Q: What surface of the target does this binder cover?

A: The target is a phosphoesterase from Bacillota. The binder, a 71-residue helical minibinder, covers a patch of helix bearing acidic and hydrophobic side chains, along with the loop that follows it.

Q: The target sequence is: MKPVFIGVVSDSHGRFRELERMVEQAPDVSVWLHGGDYCNDGEDLSIYTGVPVYSVRGNNDFMSNFAAPECRKIRIDGMNIMLIHGHQWYGQQRLEKLVELGQTHAASLVAFGHTHRRFLKKTDGITILNPGSIGLPRDGHNGTYAVCTISKGILTNVRIYELTR

The starting binder is: MESINMPRVFSNPKLKELLQLLVKKSKEKGFSLSKMRRALVLLIALFDKKNGNMSESDIDWIVEKMKQEPD

This is the structural model for those sequences.
Amino acid sequence: MKPVFIGVVSDSHGRFRELERMVEQAPDVSVWLHGGDYCNDGEDLSIYTGVPVYSVRGNNDFMSNFAAPECRKIRIDGMNIMLIHGHQWYGQQRLEKLVELGQTHAASLVAFGHTHRRFLKKTDGITILNPGSIGLPRDGHNGTYAVCTISKGILTNVRIYELTR
Amino acid sequence: MESINMPRVFSNPKLKELLQLLVKKSKEKGFSLSKMRRALVLLIALFDKKNGNMSESDIDWIVEKMKQEPD
């Protein structure tokens, strides 16, 4: 059985050229998850790649239609994933709420955005991931994104990448 | 801006296959995102009109038509 590759990207803020650079650099994925700000960039990514994209609304998605939800539960290869922007909470409360969200929905992965900073932590069997910002990073000079590997319903790898050049 | 029902495209195996071929050929021709979007709108419209009776030659036709149009 072949592994499933999931792309995770967030906070593109209309900088579609950075998403183009991401697509040129990243391995082929079965799906992209877009954490919001702006969720419409996720729709454009789907057209550009021909790959399904799941998006959520971020705190700056005023101009998005209401089709994009605030939170998504996504099932891929038998594994549950939660996607949410994360602007709903602050500081240490945010991590606690993201873990609770994963527990409530039996998710192995909770992906979020908002902070423009990479974050990766596994706790209580749940991986909490922020891919950072592809468009406006606050934790370095280059945009970032993540690729996750699912094999037989199990999250086997998570890696965050920086755009080069 | 046109709204495209991407979930419908990905839930239909034939339409998904045609999309992937359209994206491949669009990139070979250097189409902008705007032109790729219009090509996809046309693909969906033709798919519905022909009740899904489409092949690679229909994709070639769409690409050639879009190549002639301005961005």
């Amino acid at each position: 059985m072949k592994p499933v590759f999931i792309g995770v990207v967030s906070d593109s803020h209309g900088r579609f050229r950075e998403l183009e650079r991401m697509v040129e650099q990243a391995p082929d994925v079965s799906v992209w998850l877009h954490g919001g700000d702006y969720c419409n960039d996720g729709e454009d990514l789907s057209i550009y790649t021909g790959v399904p994209v799941y998006s959520v609304r971020g705190n700056n998605d005023f101009m998005s239609n209401f089709a994009a939800p605030e939170c998504r539960k996504i099932r891929i290869d038998g594994m549950n994933i939660m996607l949410i922007h994360g602007h709903q909470w602050y500081g240490q409360q945010r991590l606690e709420k993201l873990v609770e969200l994963g527990q409530t929905h039996a998710a192995s992965l909770v992906a979020f955005g908002h902070t423009h900073r990479r974050f990766l932590k596994k706790t209580d069997g749940i991986t909490i991931l922020n891919p950072g910002s592809i468009g406006l990073p606050r934790d370095g000079h280059n945009g970032t994104y993540a690729v996750c590997t699912i094999s037989k319903g199990i999250l086997t790898n998570v890696r965050i990448y920086e755009l080069t050049r | 801006m046109e709204s495209i029902n991407m979930p419908r495209v990905f839930s239909n195996p034939k339409l998904k296959e045609l999309l992937q071929l359209l994206v491949k050929k669009s990139k070979e021709k250097g189409f902008s995102l705007s032109k790729m979007r219009r090509a996809l709108v046309l693909l969906i419209a033709l798919f519905d009109k022909k009740n899904g009776n489409m092949s690679e030659s229909d994709i070639d036709w769409i690409v050639e038509k879009m190549k002639q149009e301005p961005d």

What kind of evidence is there about how they meet?

A: Every structure here is a computer model, and every outcome is predicted from such models, not measured. At the start, the binder's three helices gather around the target's Ile47, Tyr48 and Gly50. Each round mutates the best design so far and is compared with it.

Q: What does histidine in place of the binder's Val41 do?

A: Predicted affinity decreases sharply. Val41, on the third helix, has no steady target contact, yet the variant has no reliable bound pose. The contacts do not explain this, and the starting design stays.

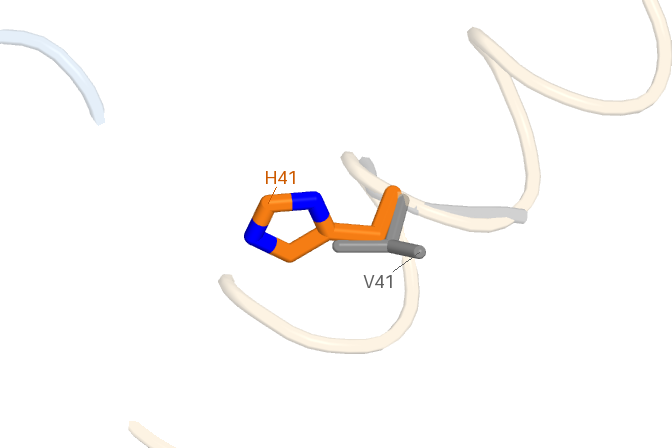
Histidine in place of Val41, laid onto the earlier pose, with the old side chain gray, the new one orange, and no target residue (blue in other close-ups) near enough to draw. These views use one predicted model apiece and draw its polar contacts as dashes; only those that persist from model to model count as bonds in the text.

Q: And valine in place of Phe10, with phenylalanine in place of Leu40?

A: The pair ranks far lower. Phe10, on the first helix, rests against the target's Gly50, Val51 and Pro52, while Leu40, on the third, grazes target Ile47. The variant cannot be placed with confidence. Lost loop coverage or added bulk could be responsible.

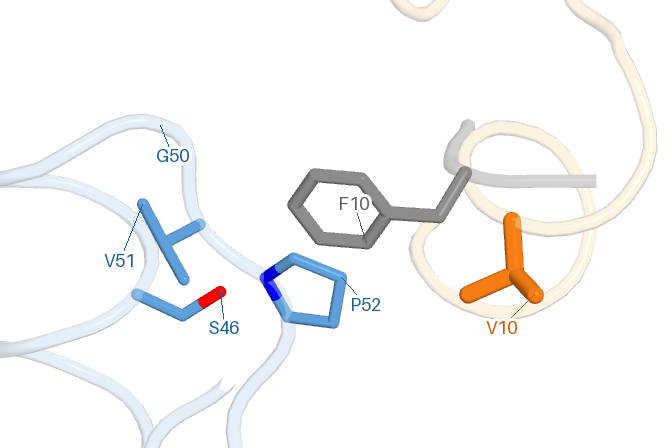
Valine in place of Phe10, laid onto the earlier pose, with target Ser46, Gly50, Val51 and Pro52.

Q: What about asparagine in place of Lys27, with tyrosine in place of Leu40?

A: This comes out far behind in the prediction. Lys27, on the second helix, lies against target Tyr48 and hydrogen-bonds to its backbone. Asparagine may be too short to do that, but with two mutations and no dependable pose, the cause stays open.

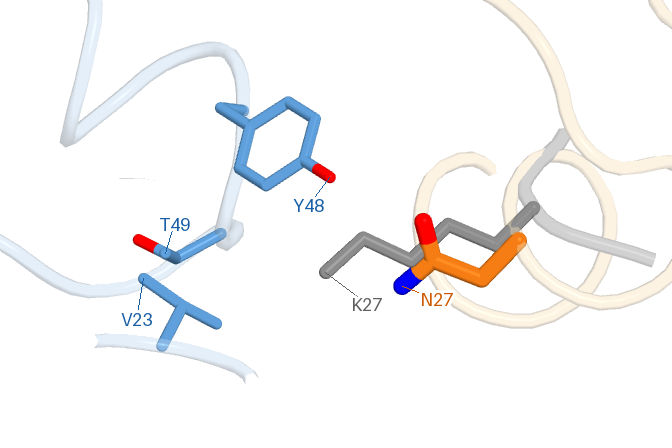
Asparagine in place of Lys27, with target Val23, Tyr48 and Thr49.

Q: How does asparagine in place of Gln20 fare?

A: It ranks much lower. Gln20, on the second helix, only brushes target Gly50, yet shortening it by one carbon leaves the pose uncertain. So light a contact hardly accounts for the loss.

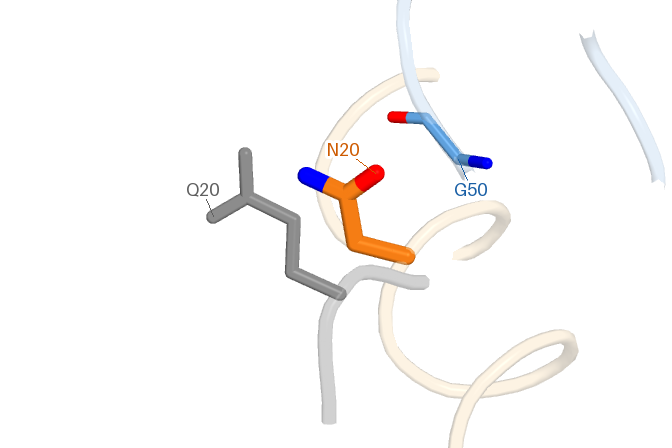
Asparagine in place of Gln20, with target Gly50.

Q: And arginine in place of Lys16?

A: Predicted affinity increases, and this becomes the best design so far. The lysine, on the second helix, has no consistent partner, whereas arginine lies against target Pro52. Both are positive, so arginine's longer reach and flat tip probably make the difference.

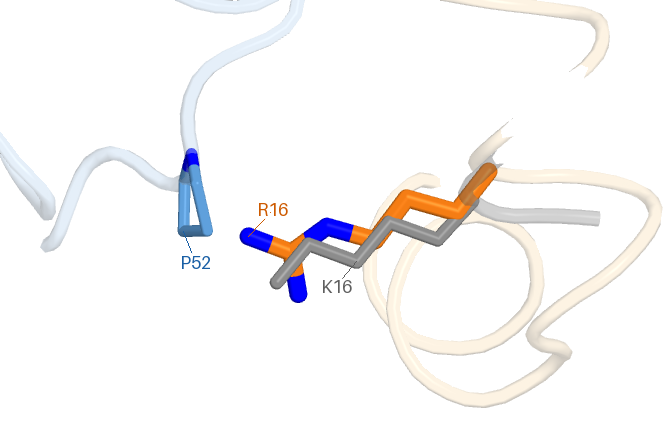
Arginine in place of Lys16, with target Pro52.

Q: What happens with valine in place of Leu19?

A: It falls far behind in the prediction. Leu19, on the second helix, sits against target Gly50, which valine scarcely reaches. Glycine has no side chain to meet the binder halfway, so length likely matters here.

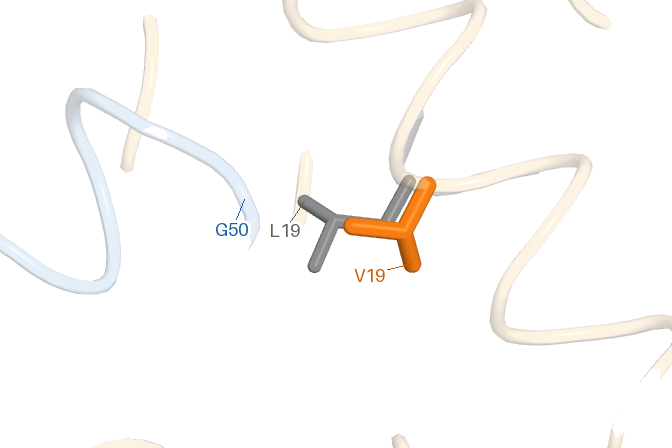
Valine in place of Leu19, with target Gly50.

Q: And alanine in place of Arg16?

A: Predicted affinity decreases greatly, so arginine stays. Alanine gives up the contact with target Pro52 and finds no other, supporting the idea that this position needs reach.

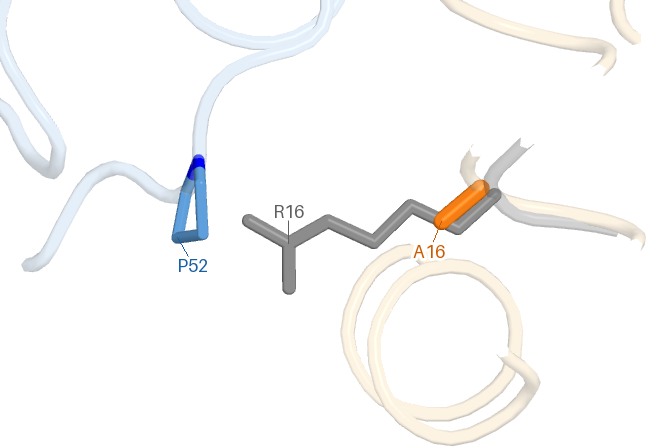
Alanine in place of Arg16, with target Pro52.

Q: What about leucine in place of Ile4, with serine in place of Val23?

A: The design ranks lower and is set aside. At binder loop position 4, either residue just skims target Glu43 and Ile47. On the second helix, serine trades Val23's packing against target Thr49 for a hydrogen bond to the backbone of target Tyr48. Binder Gln20 also settles against target Gly50, while binder Leu33 loses target Ile47. The lost packing may outweigh the gains, though neither mutation is tested alone.

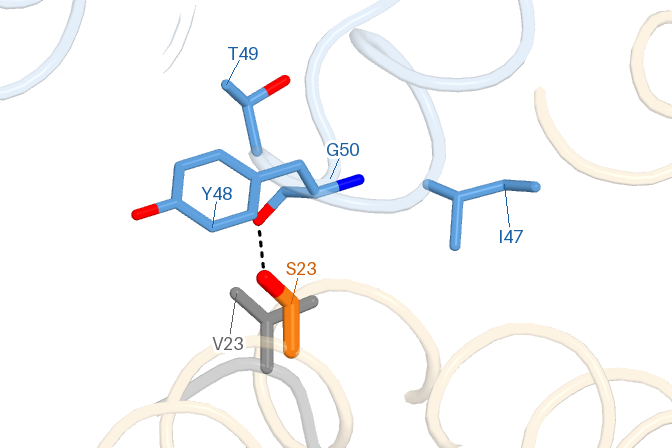
Serine in place of the binder's Val23, with target Ile47, Tyr48, Thr49 and Gly50.

Q: How does histidine in place of Leu19 fare?

A: It comes out ahead in the prediction and is carried forward. Histidine keeps the contact with target Gly50, leans on target Ile47 and hydrogen-bonds to that residue's backbone. It seems to combine leucine's reach with a polar group suited to exposed backbone. Elsewhere, binder Ile4, Met6 and Gln20 gain packing against target Ile47, Glu43 and Gly50 respectively, while binder Phe10 loses that glycine.

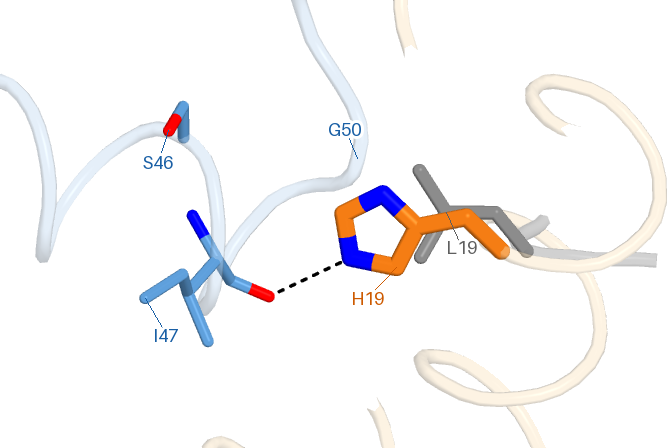
Histidine in place of Leu19, with target Ser46, Ile47 and Gly50.

Q: And arginine in place of Ile4, with tyrosine in place of Gln20?

A: This round brings a large decrease in predicted affinity. Arginine loses Ile4's contact with target Ile47. Tyrosine still touches target Gly50 but lacks Gln20's hydrogen bond to its backbone. Binder His19, Val23 and Leu40 also lose packing, against target Gly50, Tyr48 and Ile47 respectively. Either mutation could drive this loosening.

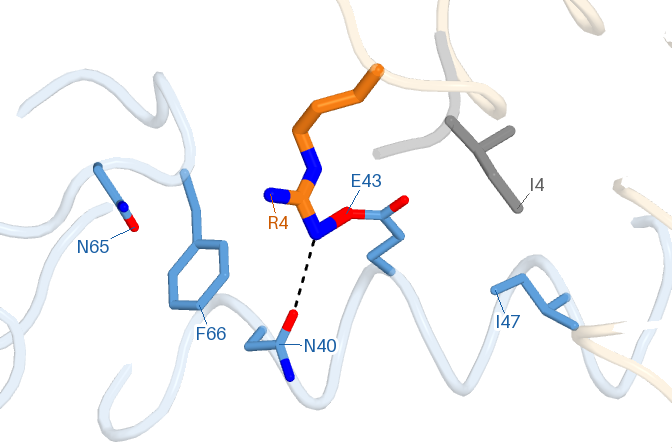
Arginine in place of Ile4, with target Asn40, Glu43, Ile47, Asn65 and Phe66.

Q: What does arginine in place of Leu33 do?

A: It ranks far lower. Leu33, on the third helix, nestles against target Phe16, Asp44 and Ile47. Arginine keeps Phe16 and forms a salt bridge with Asp44, but loses Ile47. Hydrophobic fit appears to be worth more here than a charge pair.

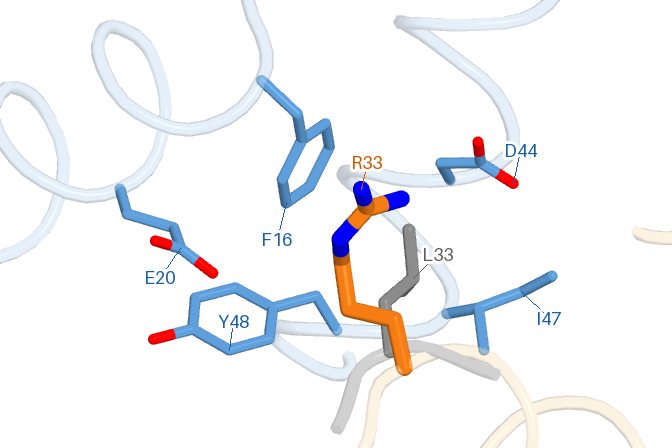
Arginine in place of Leu33, with target Phe16, Glu20, Asp44, Ile47 and Tyr48.

Q: And leucine in place of Arg37?

A: Predicted affinity decreases steeply. Arg37, on the third helix, forms salt bridges with target Glu43 and Asp44 and lies along target Ile47. Leucine cannot pair with those acids, which may be why no convincing pose emerges.

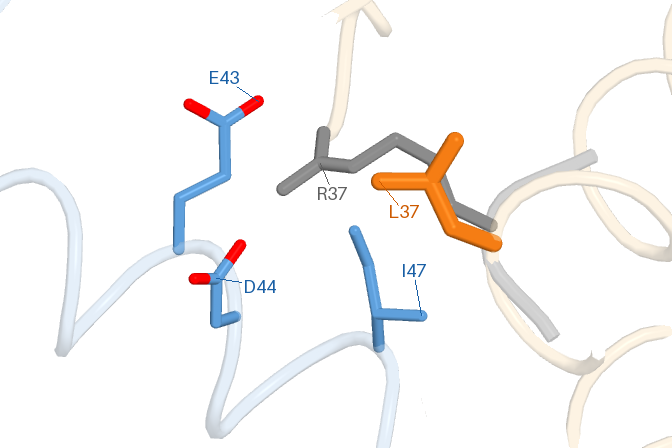
Leucine in place of Arg37, with target Glu43, Asp44 and Ile47.

Q: What about leucine in place of Phe10, with tyrosine in place of Leu40?

A: The pair comes out behind in the prediction. Phe10 now covers target Ser46, Val51 and Pro52, whereas leucine meets target Pro52 and Tyr54. Tyrosine loses Leu40's hold on target Ile47.

The pose also shifts. Binder Val23 gains target Gly50 and binder Met36 gains target Ile47, but binder Met6 leaves target Glu43 and Ile47, and binder His19 loses its hydrogen bond. The shift may be the cost, but it cannot be assigned to one mutation, and neither is kept.

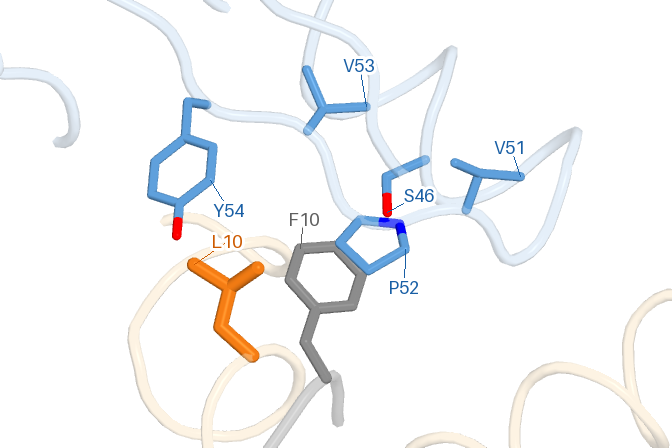
Leucine in place of Phe10, with target Ser46, Val51, Pro52, Val53 and Tyr54.

Q: And alanine in place of Pro7, with isoleucine in place of Leu33?

A: This ranks higher, and both mutations join the best design so far. Neither residue at position 7, on the first helix, steadily touches the target. Isoleucine keeps leucine's contacts with target Phe16, Asp44 and Ile47 and adds Tyr48. Packing on target Gly50 passes from binder Gln20 to binder Phe10. Isoleucine's branching may fit better, or alanine may steady its helix; this round cannot separate the two.

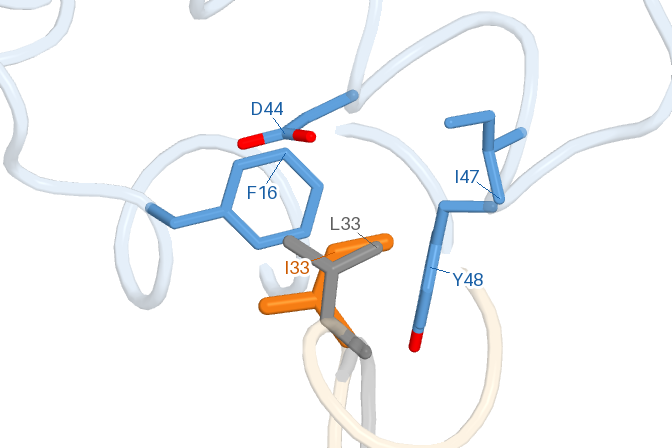
Isoleucine in place of Leu33, with target Phe16, Asp44, Ile47 and Tyr48.

Q: How does leucine in place of Met36 fare?

A: Predicted affinity decreases. Met36, on the third helix, rests on target Tyr48. Leucine keeps that contact and adds target Ile47, but binder Ile4 loses its own contact there. The branched side chain may disturb packing that flexible methionine accommodates.

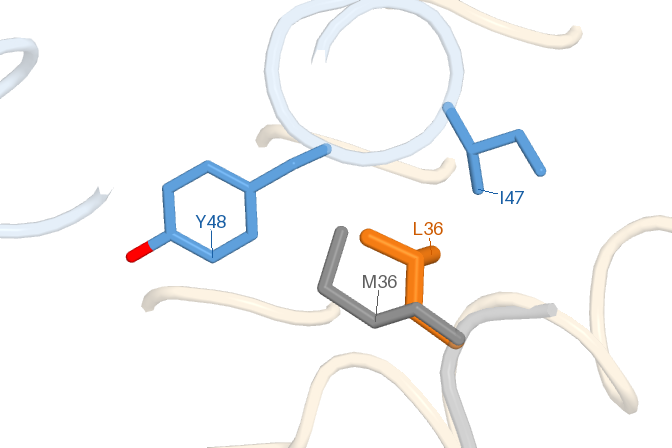
Leucine in place of Met36, with target Ile47 and Tyr48.

Q: And aspartate in place of Arg37?

A: It lands far behind in the prediction. A short, negative side chain replaces the one bridging target Glu43 and Asp44 and touching target Ile47, and no reliable pose remains. Repulsion may contribute, but neutral leucine also fares badly, so losing arginine's contacts is the likelier common cause.

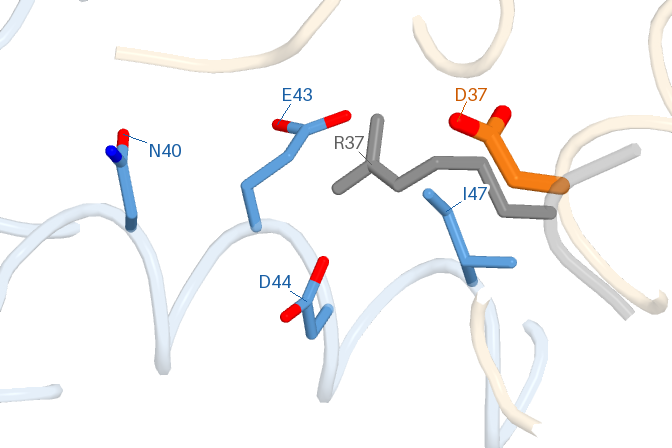
Aspartate in place of Arg37, with target Asn40, Glu43, Asp44 and Ile47.

Q: Which design is best overall?

A: The one with alanine in place of Pro7, arginine in place of Lys16, histidine in place of Leu19 and isoleucine in place of Leu33. It ranks far higher than the start, and its interface is predicted with confidence.

Its sequence is: MESINMARVFSNPKLRELHQLLVKKSKEKGFSISKMRRALVLLIALFDKKNGNMSESDIDWIVEKMKQEPD

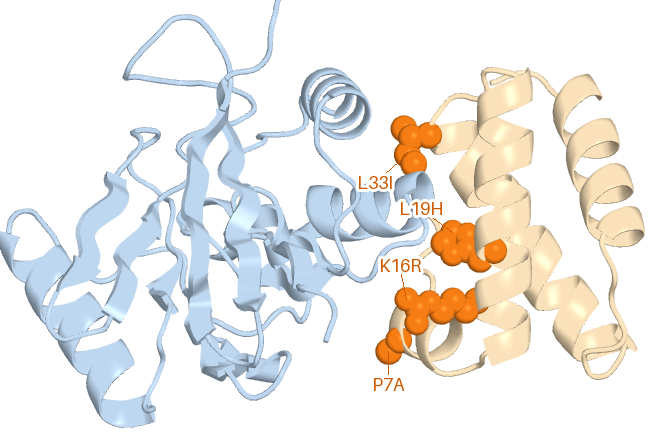
The whole final complex, with the target pale blue, the binder pale orange and the side chains that differ from the start as orange spheres.

Q: So what does this target want from a binder?

A: The predictions favor hydrophobic cover around target Ile47 and Tyr48, supplied by binder Ile4, Met6, Val23, Ile33, Met36 and Leu40, with binder Phe10 over the adjoining loop. They favor polar side chains long enough to reach the target's backbone: binder His19, Gln20 and Lys27 bond to target Ile47, Gly50 and Tyr48 respectively. They also favor arginine at binder position 37, facing the two acids, and at position 16, although its contact with target Pro52 is not evident in the final model.

They disfavor shortening binder positions 16, 19 or 20, putting arginine at 33 or histidine at 41, swapping methionine for leucine at 36, and removing the positive side chain at 37. Aromatic residues at 40 and smaller ones at 10 also look unfavorable, though that evidence comes only from paired mutations.